Target, a FeoA family protein from Tepidibacter: MQTTLKDLDIEKKCIVIGLLNDGISRRRMLDLGIVPGALIEGIRKSPLGEPKLYKIKGALIALRKEETVNILVKIVEK

Starting nanobody, numbered sequentially along the chain: QVQLVESGGGLVQAGGSLRLSCAASGSISSIGKNGWYRQAPGKQRELVATINSFGDTGYADSVKGRFTISRDNAKNTVYLQMNSLKPEDTAVYYCRHIELRNLRLYDYWGQGTQVTVSS

Folding the sequences together gives this model.
């Protein structure tokens, strides 16, 4: 169902629906390839739980909760 | 169409408290976020606090521990509780609502409310 990237579990995938980011943060997300239709996979989290590591367009990107709560996704089942 | 109306601003002594309200009218999407921004004279508008439809909050470092954002969904109203106010908090405070509707991002701003903190 629809949620934010914050809730994507490790080894799960999601499809980006849209971004609530604005300003510099929005530009940074777009530059990382985080656009509607993009596939994102949760890879791992740091020992403290943040940031989390995601695979986006073949790159490993660390994102913090402050960023991922603005990235709307649909979890890919199976 | 959404209209946002801020209230609760005014003059307060340093150390005091104020509670800002942002009432939204019109049709509101269930997916979005709200924020409070402020702009002091001669400075750029800066983010103060955010809350999304899932209850996640965020704060600027300068206000952490002193300000609290909350939402009353029944009243379509977002609040900013401002405690331990400092003269540096003096600014016009703007309410913002961003929502995703039909794959499009809609961005709404209120008119602003003045907060003045005297030393």

All structures and outcomes here are computed predictions rather than measurements, and may not reflect real binding.

Here's my read on I31R/G58V: probably a large gain in predicted affinity. In CDR1, R31 keeps isoleucine's contact with target L72 and adds a hydrogen bond to target Q2. In CDR2, valine reaches target E66, where glycine had no side chain to offer. Either mutation could be responsible, and both carry forward as the current lead.

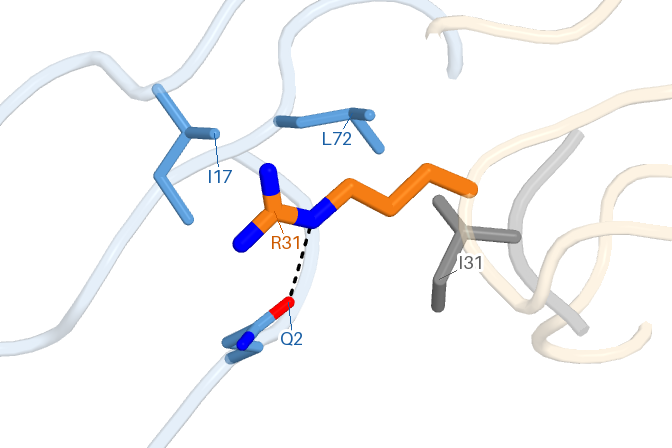
I31R beside target Q2, I17 and L72, with the old side chain gray, the new one orange and target residues blue. In every panel, a dashed line is a polar contact in that particular model; the text counts only contacts that most of the models share.

What F54L/V58A is predicted to do to binding is weaken it sharply. In the current lead, F54 lies against the target's Q2–T4 strand and V58 against its E66. Both CDR2 side chains shrink, which may cost packing, but the variant has no reliable placement to inspect.

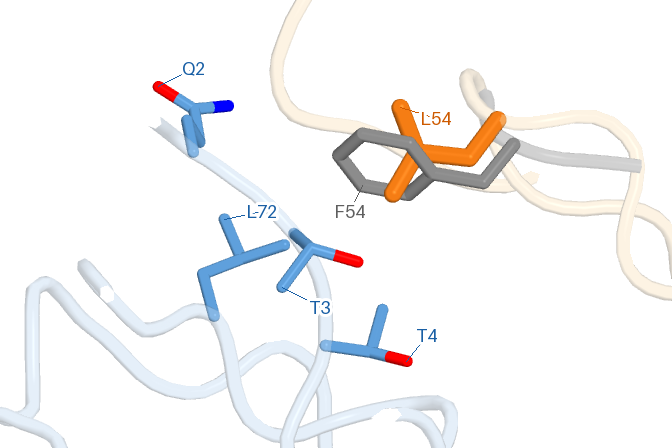
F54L near target Q2, T3, T4 and L72.

Logged K33R/T57R. Predicted affinity for the target: much worse. K33 in CDR1 rests on target L20 and hydrogen-bonds to target N70, while the backbone of T57 in CDR2 bonds to target K65. The bulkier arginines may not fit, though their binding geometry is too uncertain to tell.

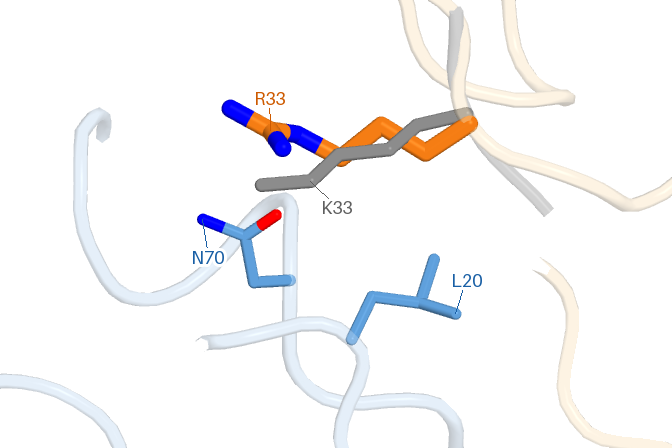
K33R, overlaid on the earlier design's pose, with target L20 and N70.

The T57L/L100D variant, built from the current lead, is the weaker predicted binder. In CDR3, D100 gives up target I17 but gains a hydrogen bond to the target's L19 backbone and a salt bridge to its R26. L57 loses the backbone bond to target K65, and binder L105 shifts from target L20 to D22. The new polar contacts apparently do not cover the losses.

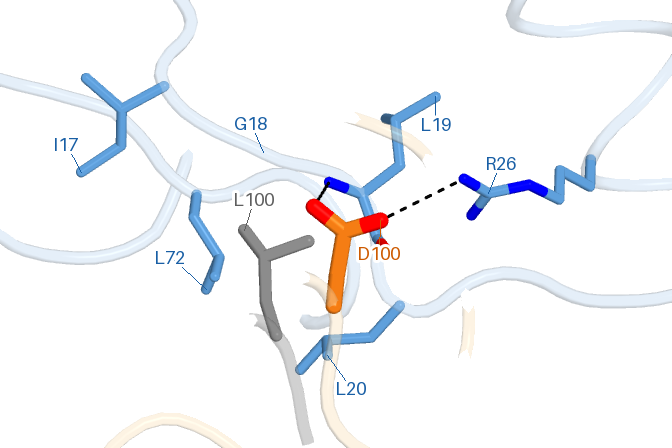
L100D among target I17, G18, L19 and R26.

The short version for N52F/D56Q: much worse predicted binding. In CDR2, F52 trades asparagine's hydrogen bond to the target's V69 backbone for packing against target L20, V69 and N70. Q56 swaps a salt bridge with target K6 for hydrogen bonds to target T4 and D7. Covering a backbone group while removing its partner may be the cost.

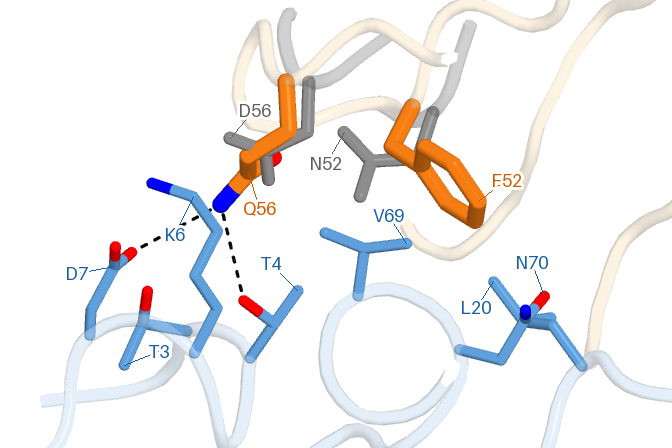
N52F and D56Q with target T4, K6, D7, V69 and N70.

My read on K33I/L100I: probably a large loss in modelled affinity. Isoleucine cannot reproduce K33's hydrogen bond to target N70, and at binder position 100 it reshapes the side chain lying on target I17 and G18. No dependable complex emerges, so the cause stays open.

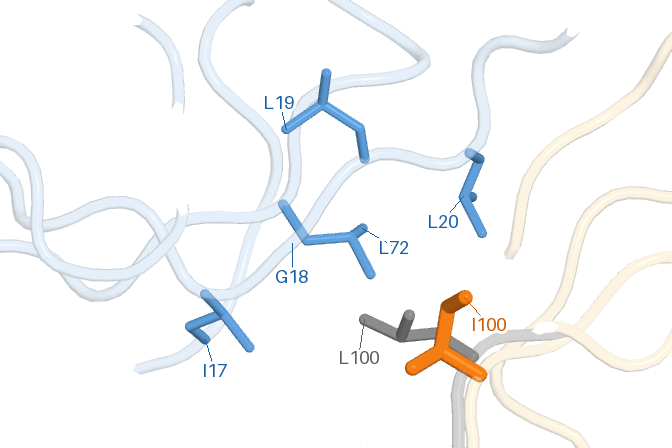
L100I, superimposed on the earlier design's pose, with target I17, G18, L19 and L20.

The expected effect of F54L/D56V on binding is to weaken it greatly. The binder loses both the aromatic ring over target Q2–T4 and the charge that pairs with target K6. Altering two nearby CDR2 contacts may be too much here, but the variant cannot be placed with confidence.

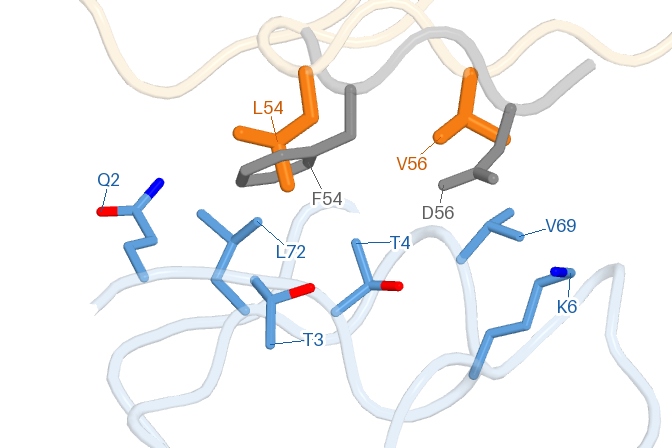
F54L and D56V near target Q2, T3, T4, K6 and V69.

Logged D56N/L100I. Computed affinity: worsened. Neutral N56 still touches target V69 but has no salt bridge to target K6, and I100 slides from target I17 and G18 to G18–L20. Binder R31, L103 and L105 also lose contacts, while F54 and I98 gain some. The changes are too scattered to assign to either mutation.

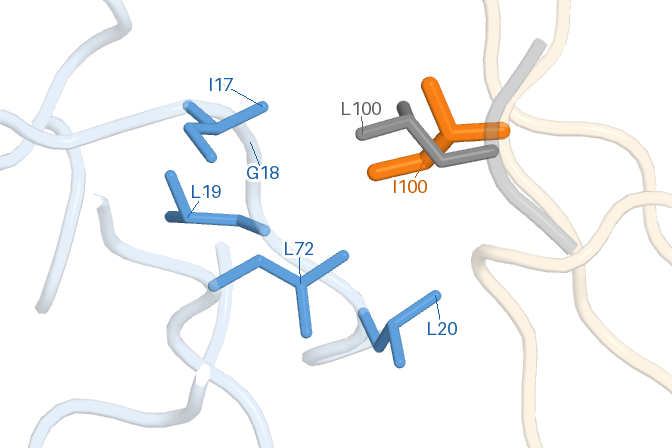
L100I alongside target I17, G18, L19 and L20.

Built from the current lead, I98M/L100N is predicted to be much the weaker binder. In CDR3, M98 only grazes target L20 and D22, as isoleucine did. N100 leaves target I17 and hydrogen-bonds to the target's L19 backbone. This echoes L100D and suggests that a polar group poorly replaces leucine on this strand, although neither mutation is tested alone.

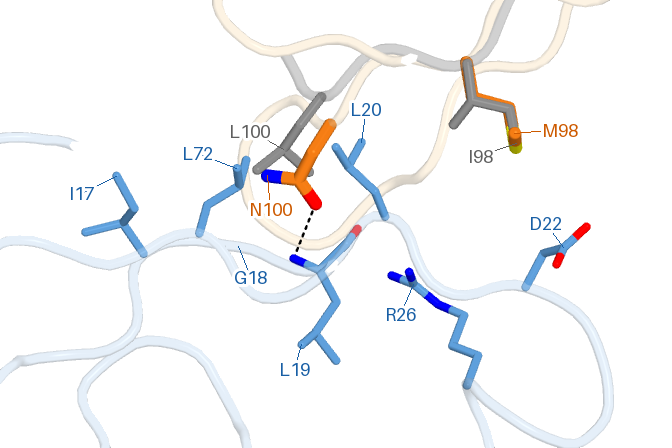
I98M and L100N with target I17, G18, L19, L20 and D22.

In short, for G32E/V58W: likely far worse binding, as modelled. G32 in CDR1 only brushes target L20, and V58 sits against target E66. Glutamate brings charge near a hydrophobic residue, and tryptophan may crowd the target's helix. Without a trustworthy pose, both explanations are guesses.

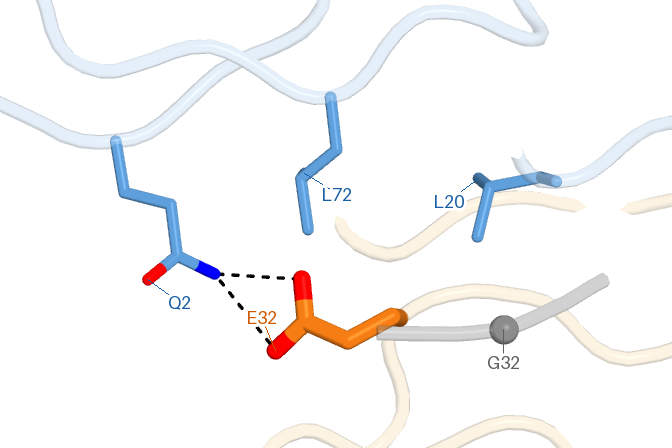
G32E near target Q2, L20 and L72.

Here's my read on R31L/T57S: probably no real difference in predicted affinity. S57 keeps the backbone bond to target K65. L31 loses the hydrogen bond to target Q2 and most of its contact with target L72, which suggests that R31's interactions are dispensable. The current lead remains I31R/G58V.

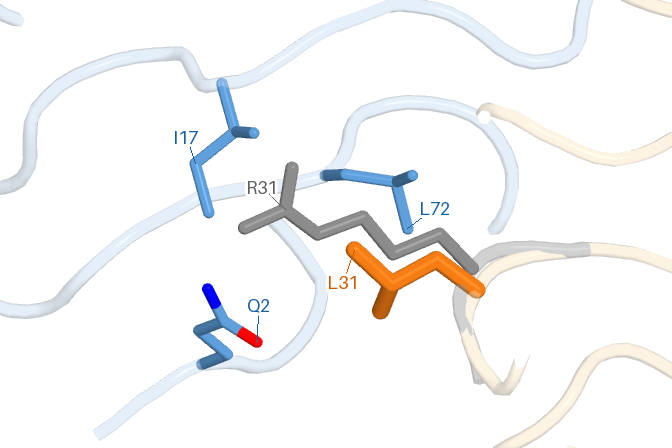
R31L beside target Q2, I17 and L72.

What G32H/N102G does to predicted binding is strengthen it. H32 skims target L20 much as glycine did, and CDR3 position 102 makes no lasting contact before or after, so direct contacts do not explain the gain. The effect may be indirect: binder K33 adds a salt bridge to target D22 and packing on target N70, while binder I98 settles against D22. This design becomes the current lead.

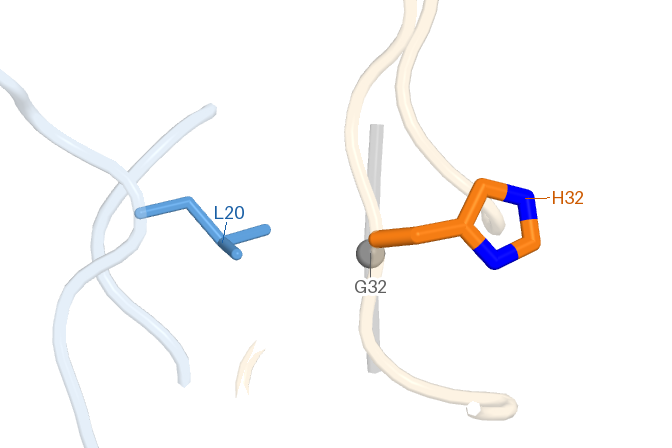
G32H next to target L20.

Logged D56G/L103G. Expected affinity: improved. G56 gives up the salt bridge to target K6 but also removes a negative charge close to target D7, possibly easing repulsion. In CDR3, G103 exchanges leucine's contact with target P36 for a backbone hydrogen bond to target R26. Binder N52 also replaces K33 as the hydrogen-bond partner of target N70. Both glycines join the current lead.

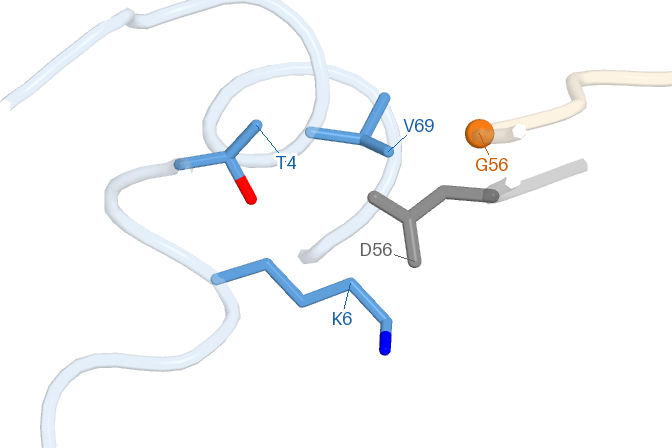
D56G near target T4, K6 and V69.

The T57I/I98P variant of the current lead is modelled as a far weaker binder. Beforehand, T57 makes only glancing contact with target V69, while I98 leans on target D22. Proline restricts the backbone and removes its amide hydrogen, so it may distort CDR3, but there is no credible bound structure to confirm this.

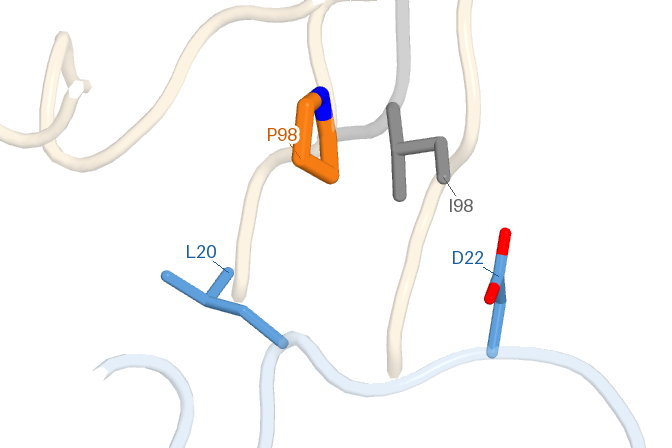
I98P with target L20 and D22.

The short version for N34T/F54L: likely better binding, by prediction. L54 loses target Q2 but stays against target T3, T4 and L72, so the ring is unnecessary in this background. CDR1 position 34 has no stable target contact with either side chain, and the contacts leave the gain unexplained. F54L's earlier losses may reflect its partner mutations or the older background. Both mutations enter the current lead.

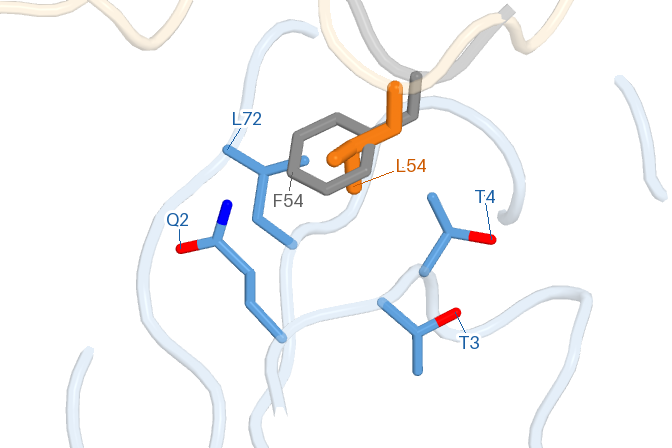
F54L beside target Q2, T3, T4 and L72.

My read on H32K/L54D: probably a large loss in computed affinity. Lysine adds charge where H32 lightly touches target L20. Aspartate replaces the hydrophobic side chain covering target T3, T4 and L72, and would be costly to bury there. The variant finds no convincing placement, so this remains an inference, and neither mutation is kept.

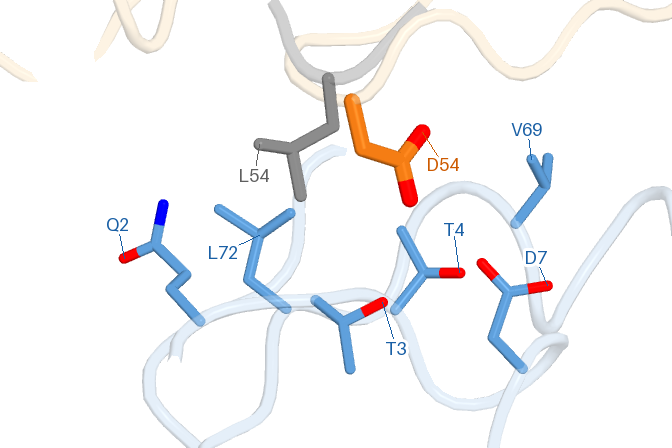
L54D, overlaid on the earlier design's pose, with target T3, T4, D7 and L72.

The best design overall carries I31R/G32H/N34T/F54L/D56G/G58V/N102G/L103G. It is predicted to bind far better than the start, with a confidently modelled interface.

Final sequence: QVQLVESGGGLVQAGGSLRLSCAASGSISSRHKTGWYRQAPGKQRELVATINSLGGTVYADSVKGRFTISRDNAKNTVYLQMNSLKPEDTAVYYCRHIELRGGRLYDYWGQGTQVTVSS

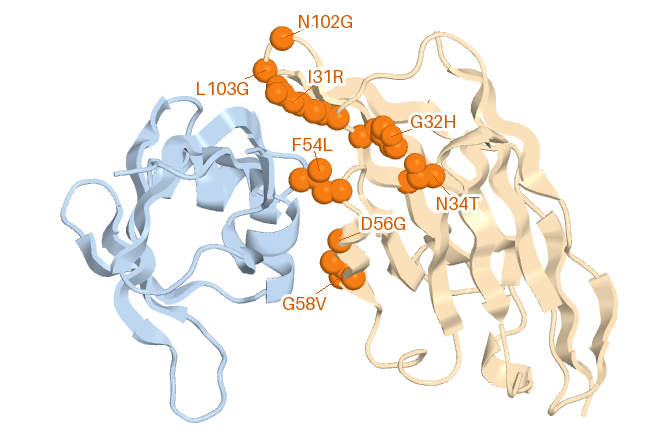
The final complex, with the target pale blue, the binder pale orange and side chains that differ from the start as orange spheres.

The predictions favor a binder that surrounds target D22, with positive K33 and R96 forming salt bridges and hydrophobic I98 and L105 packing alongside. They also favor hydrogen-bond partners for exposed target backbone: binder K33 for target L20, and binder N52 for target V69, with a further bond to target N70. Moderate hydrophobic side chains suit the surrounding patches, with L54 on target T3, T4 and L72, V58 on target E66, and L100 on target G18.

Glycines at binder positions 56 and 103 are favored as a pair, as are H32 with G102 and T34 with L54, while position 31 appears tolerant. The changes to avoid, each seen only alongside another mutation, are replacing K33, large aromatics at 52 or 58, charge at 32 or 54, proline at 98 and polar side chains at 100.